Q: The target is a Mur ligase central domain-containing protein from an Oscillospiraceae bacterium.

Target sequence: MVILFSERKSKTEREIIKILCGYGAGYISDKAVTDGASSFTLVSEYKKTDIRLKSCIAVFTEETDRFNGQSFPPCTVGICEDRNQKALELFKNSRIPVISCGMSAKNTVTLSSLNSTSLLAALQRTVTDCRGNAVDPGEFKIKLTGSYTPFAVMASAAVLLLNGITPDSF

Starting minibinder: MSEDEIVEILLRIFKSPEEFKAFLEEVEEKFGFSTSIVELLLKLYKKAIKKGDKEGLKKVLRFVLNLIREQSAAEEIRR

All structures and outcomes here are predicted by computation, with nothing measured in a lab.

True or false: the binder mutations S36A, V60R and L67F would cost it some binding.

A: True, predicted binding falls sharply, so the starting design remains the baseline. Binder S36 hydrogen-bonds to target E45, L67 rests against target M1 and T41, and V60 grazes target V33. The mutant cannot be placed reliably, so the responsible mutation is unclear.

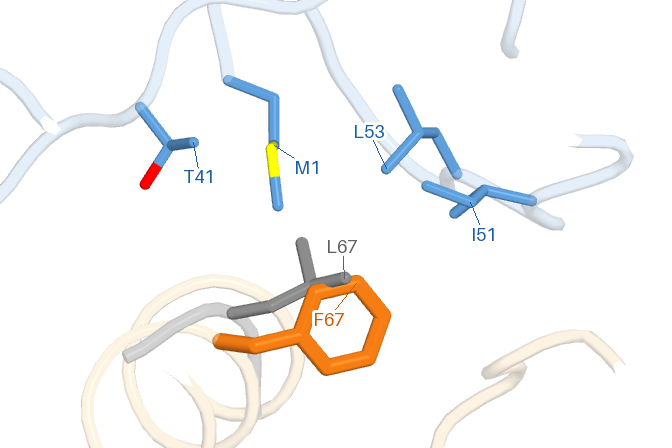
L67F near target M1, T41, I51 and L53, with the old side chain gray, the new one orange and target residues blue. Throughout, dashed lines are the polar contacts of just the one model drawn; the text counts only contacts that most of the models share.

Q: Do L41R and A74Q make this a better or a worse binder?

A: A far worse one, as modelled, with no dependable bound structure. In the baseline, L41 contacts target I28 and A74 sits against target K54 and S55. Putting a charge in a hydrophobic contact could hurt, as could crowding the alanine's space.

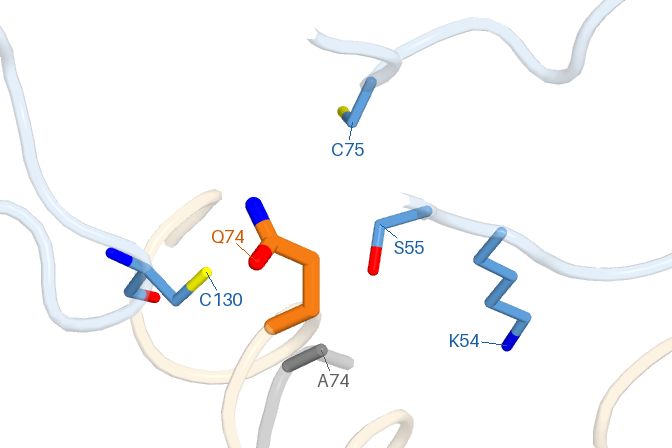
A74Q beside target K54, S55, C75 and C130.

Q: How do L67H and E70T affect the bound state?

A: It is predicted to be strongly destabilised. On binder helix 4, E70 hydrogen-bonds to the backbone of target M1 and T41 and to the T41 side chain. The shorter threonine loses those bonds, probably for lack of reach. Binder H67 keeps leucine's contact with target M1 but loses T41.

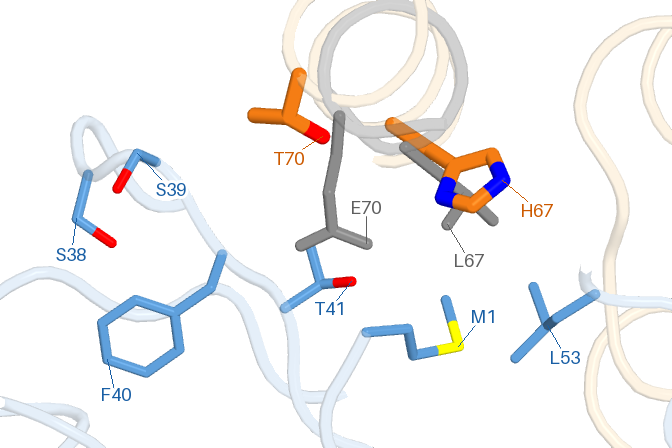
E70T and L67H with target M1, S39, F40 and T41.

Q: Would skipping the mutant with S36E and E70R mean missing a better binder?

A: No, predicted binding declines steeply, and no reliable complex emerges. Binder S36E would put an acid beside target E45, while E70R replaces a hydrogen-bond acceptor with a donor. Either could disrupt the polar contacts.

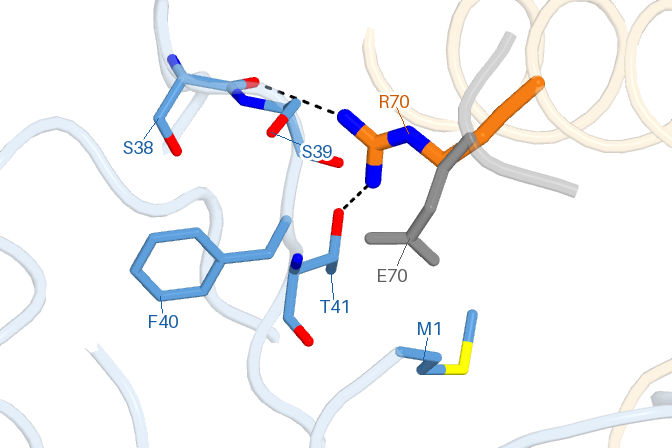
E70R beside target M1, S39, F40 and T41.

Q: Do E28R, F33M and L40Y favour binding or disfavour it?

A: They favour it in the prediction, and this mutant becomes the baseline. On binder helix 3, Y40 keeps leucine's contacts with target I28 and D30, extends to S29 and V43, and hydrogen-bonds to E45. Binder R28 trades a salt bridge with target R52 for one with D50, although R52's like charge stays close. In the binder's loop, M33 gains a backbone hydrogen bond with target R52. Any of these could contribute.

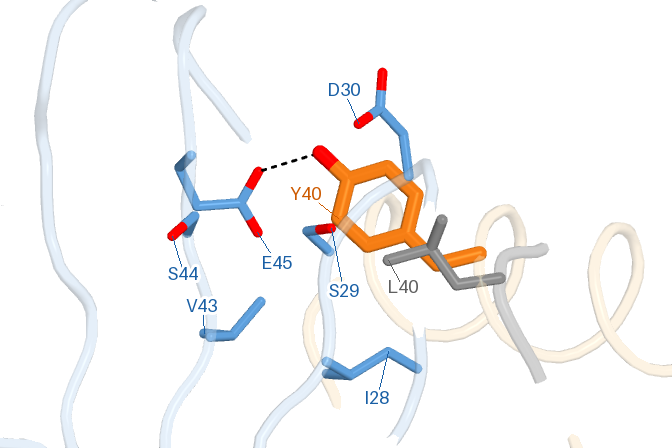
L40Y among target I28, S29, D30, V43 and E45.

Q: Explain briefly how S36K, F63I and E70W change binding.

A: They severely erode predicted binding, leaving no trustworthy placement. Binder F63 normally covers target M1, G26, Y27, I28, V33 and T41, a surface isoleucine is probably too small to span. The mutant also replaces binder S36 and E70, which both supply hydrogen bonds.

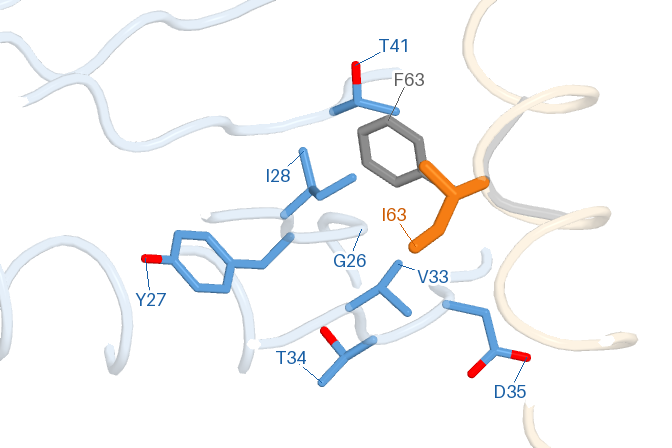
F63I, laid onto the baseline's pose, with target G26, Y27, I28, V33 and T41.

Q: True or false: L44H, K59R and I77A would cost the binder some binding.

A: False; it gains predicted binding, and all three mutations enter the baseline. Binder H44 retains leucine's packing against target I28, A32 and V33, adds K31, and hydrogen-bonds to the backbone of S29 and A32. That plausibly explains the gain, though it is not isolated. Binder R59 stays peripheral, and A77 still meets target R131.

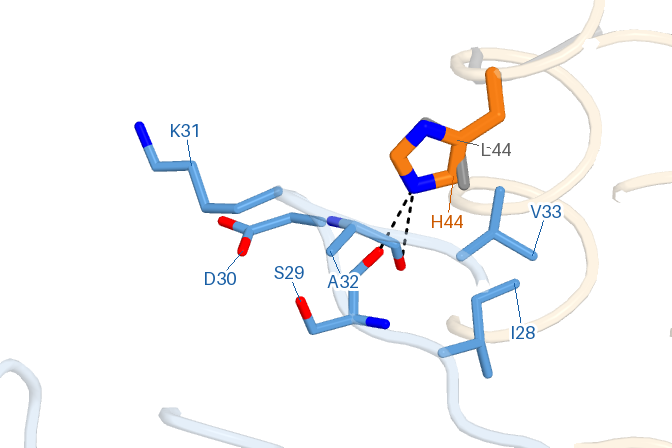
L44H with target I28, S29, K31, A32 and V33.

Q: Is the binder better or worse with I37V and R78Q?

A: Better, by prediction, so both are carried forward. Binder V37 touches target M1 and V43 as isoleucine does. Binder Q78 hydrogen-bonds to the backbone of target K54, whereas arginine bonds to S55. Removing a positive charge near that lysine may help, as may a backbone hydrogen bond gained between binder S36 and target T49.

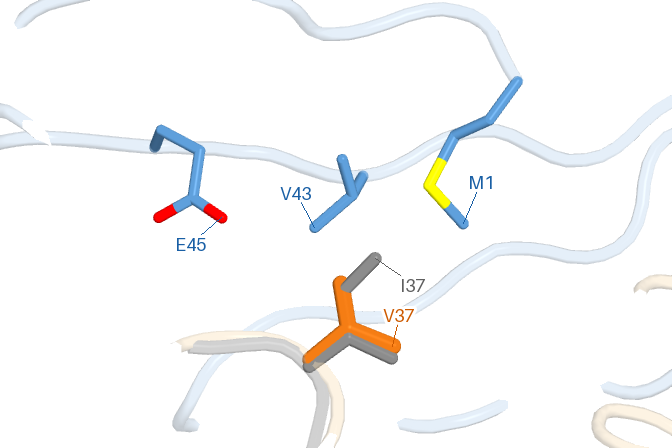
I37V beside target M1, V43 and E45.

Q: How would you characterise the impact of H44F, N66R and L67V on the bound state?

A: The modelled bound state is destabilised. Binder F44 preserves histidine's packing, but its nonpolar ring cannot hydrogen-bond to target S29 and A32, a likely cost. Binder position 66 shifts from target T41 to G36 and A37, while V67 still touches target M1.

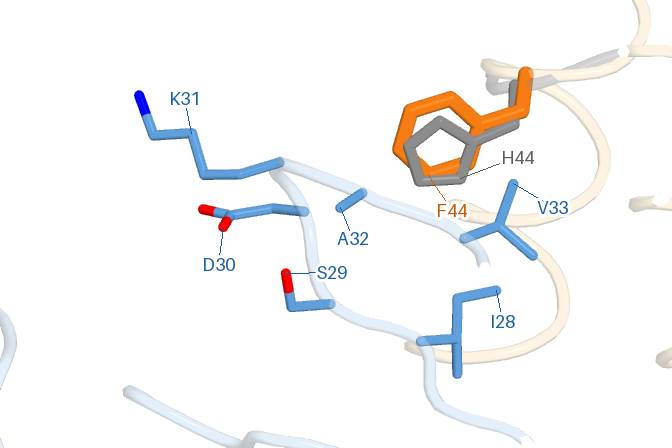
H44F with target I28, S29, K31, A32 and V33.

Q: If I leave out the mutant with R59H, F63L and Q78R, do I miss a better binder?

A: No, binding is expected to decline. Binder L63 keeps target I28 and V33 but gives up M1, Y27 and T41 for T34 and D35. Binder R78 loses the bond to target K54's backbone. A new hydrogen bond from binder H59 to target D35 apparently fails to compensate.

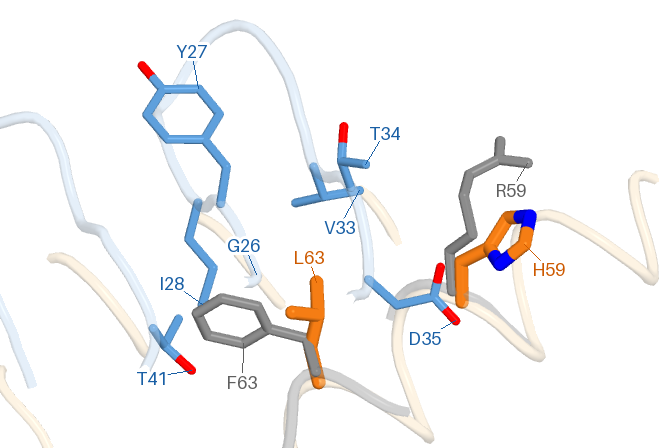
F63L and R59H with target Y27, I28, V33, D35 and T41.

Q: Is binding favoured or disfavoured by R62S, E70L and A77I?

A: Heavily disfavoured, as computed. Binder L70 still lies against target S39 and F40 but cannot make glutamate's hydrogen bonds to M1 and T41. That looks like the main loss, since binder S62 and I77 keep their respective contacts with target D35 and R131.

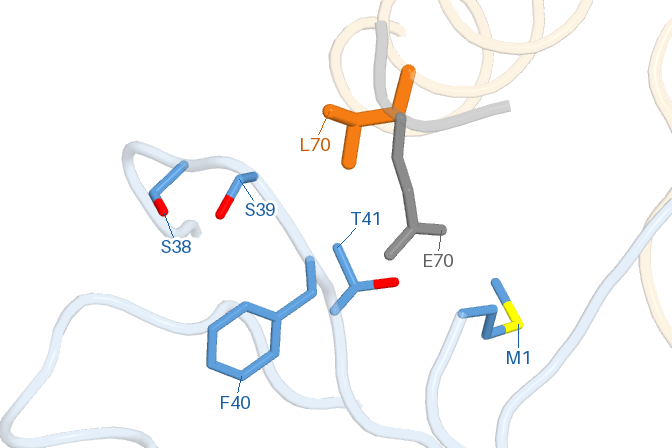
E70L near target M1, S39, F40 and T41.

Q: How do E29Q and F31M change binding?

A: They leave predicted binding about as it is, and the baseline stands. Both sit on binder helix 2, where position 29 has no lasting target contact and position 31 only brushes target K54, before and after.

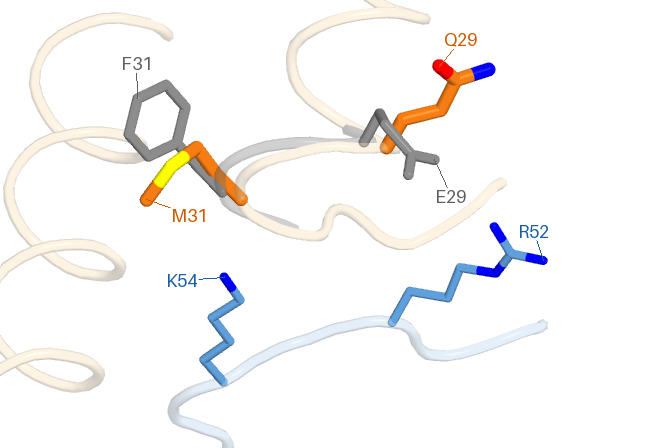
F31M and E29Q near target R52 and K54.

Q: True or false: F63Y, L67T and E75D would cost some binding.

A: True, the predicted loss is large, and the mutant has no reliable placement. Binder F63Y and L67T bring hydroxyls into hydrophobic contacts around target M1, where burying them may be costly. E75D shortens the binder side chain that forms a salt bridge with target K54.

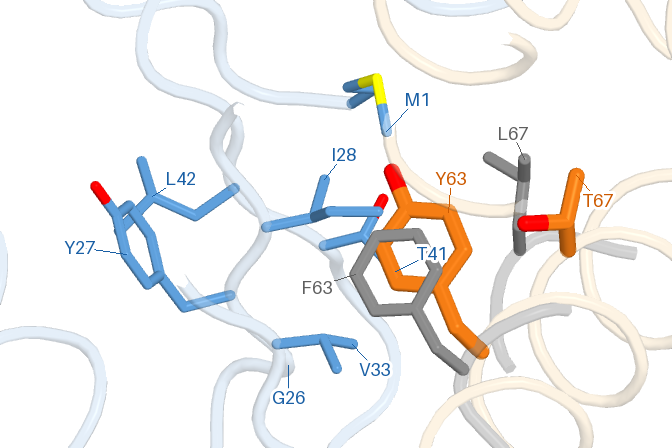
F63Y and L67T, laid onto the baseline's pose, with target M1, I28, V33 and T41.

Q: Do R28K, S34T and T35D yield a better or a worse binder?

A: Neither; predicted binding stays comparable, and they are not adopted. Binder T34 gains a hydrogen bond to target E45 and packing with T49 and I51. Possibly offsetting this, binder K28 loses the salt bridge to target D50, and binder D35 keeps its backbone bond to D50 but brings a like charge close.

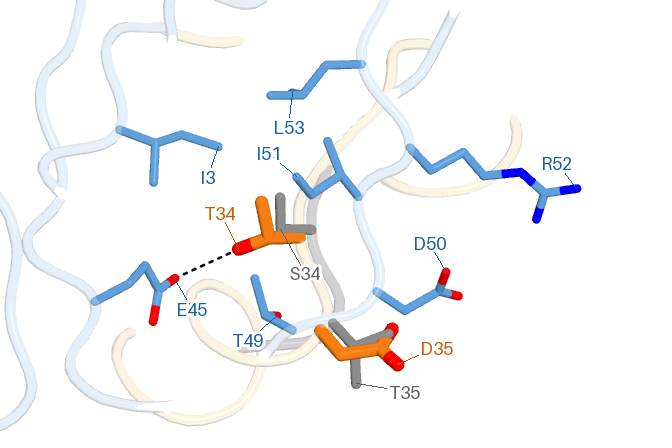
S34T and T35D with target E45, T49, D50 and I51.

Q: What do S36T, R59K and N66K do to the bound state?

A: Its predicted stability is essentially unaltered, so the baseline holds. Binder T36 retains a hydroxyl and the bonds to target E45 and T49, while K59 remains marginal. Binder K66 adds a salt bridge to target D35 and bonds to the backbone of G36 and S38, but binder Y40 loses its hold on target E45, perhaps cancelling the benefit.

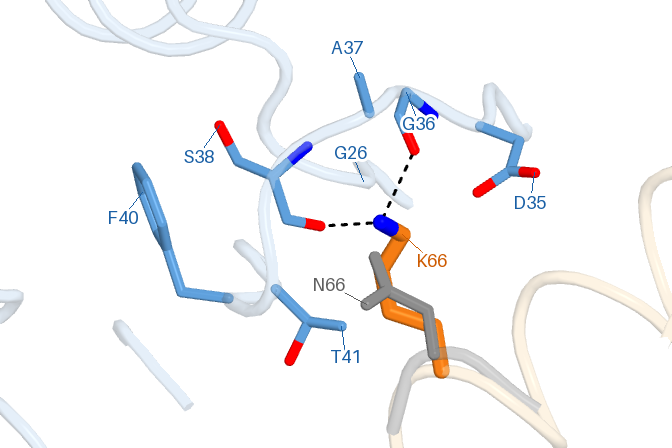
N66K among target G26, D35, G36, S38 and T41.

Q: Would dropping the mutant with F31A, L41G and R59Q mean missing a better binder?

A: No, computed binding is far weaker. Binder G41 loses most of leucine's contact with target I28, and glycine may also loosen helix 3. Binder A31 gives up a faint contact with target K54, while Q59 settles against target D35.

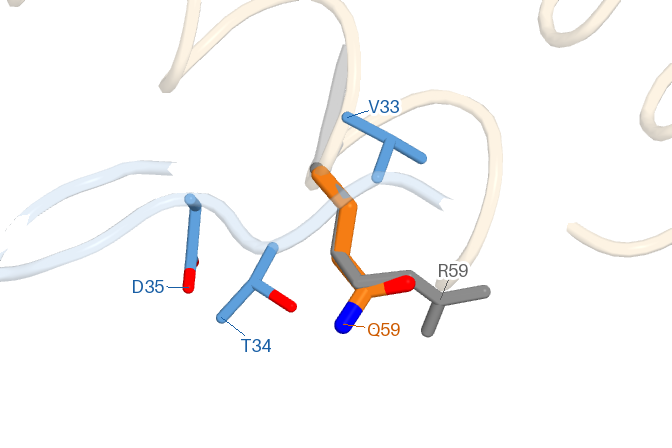
R59Q beside target V33, T34 and D35.

Q: Do K43Y, H44Y and E70A favour binding or disfavour it?

A: They strongly disfavour it in the prediction. Binder Y44 still hydrogen-bonds to the target backbone from S29 to A32, but binder Y43 loses lysine's bond to target D30, and A70 loses those to target M1 and T41. These losses seem the likelier causes.

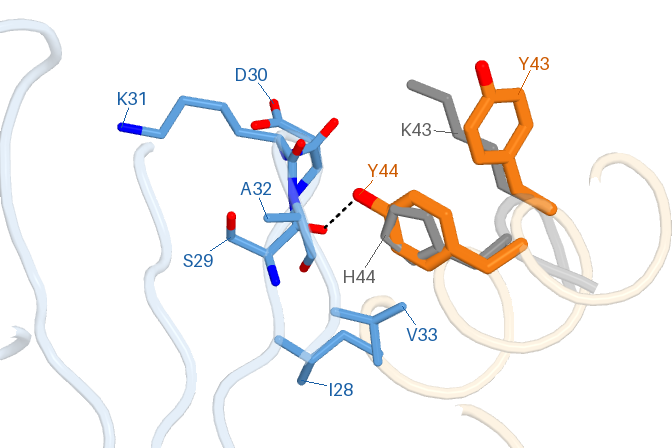
H44Y and K43Y with target I28, S29, D30, K31, A32 and V33.

Q: Which design is best overall?

A: The baseline carrying E28R, F33M, I37V, L40Y, L44H, K59R, I77A and R78Q. Its interface is confidently modelled, and it is predicted to bind far better than the start.

Final sequence: MSEDEIVEILLRIFKSPEEFKAFLEEVREKFGMSTSVVEYLLKHYKKAIKKGDKEGLKRVLRFVLNLIREQSAAEEAQR

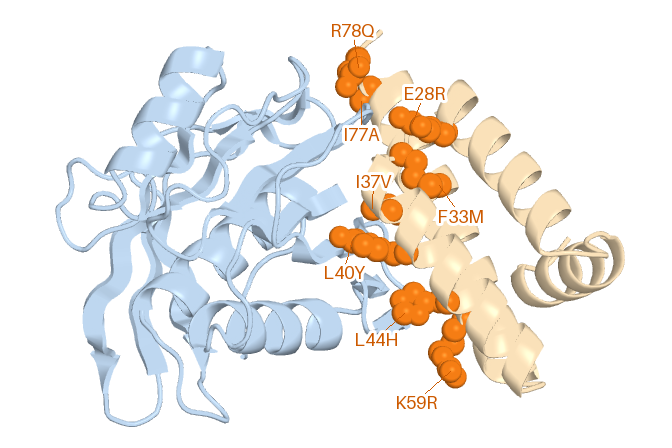
The whole final complex, with the target pale blue, the binder pale orange and side chains that differ from the start as orange spheres.

Q: What does this target want from a binder?

A: The predictions favour hydrophobic packing bordered by hydrogen bonds, mainly from binder helices 3 and 4. Because the mutations come in groups, each position's preference is an inference.

The target surface around M1, I28, V33 and V43 suits phenylalanine at binder position 63, leucines at 41 and 67, and a compact aliphatic residue at 37. Alongside, it favours rings that both pack and hydrogen-bond: binder Y40 reaching target E45, and H44 reaching the backbone of target S29 and A32. Binder position 70 appears to need glutamate for target M1 and T41, since every mutant replacing it fares far worse. Position 36 suits serine or threonine for target E45 and T49, and position 78 a neutral glutamine near target K54.

The predictions argue against shrinking binder positions 41, 63 and 67 or making them polar, putting a charge at 36, and removing hydrogen bonding at 44 or 70. Peripheral positions such as 29, 31 and 59 appear to tolerate conservative changes.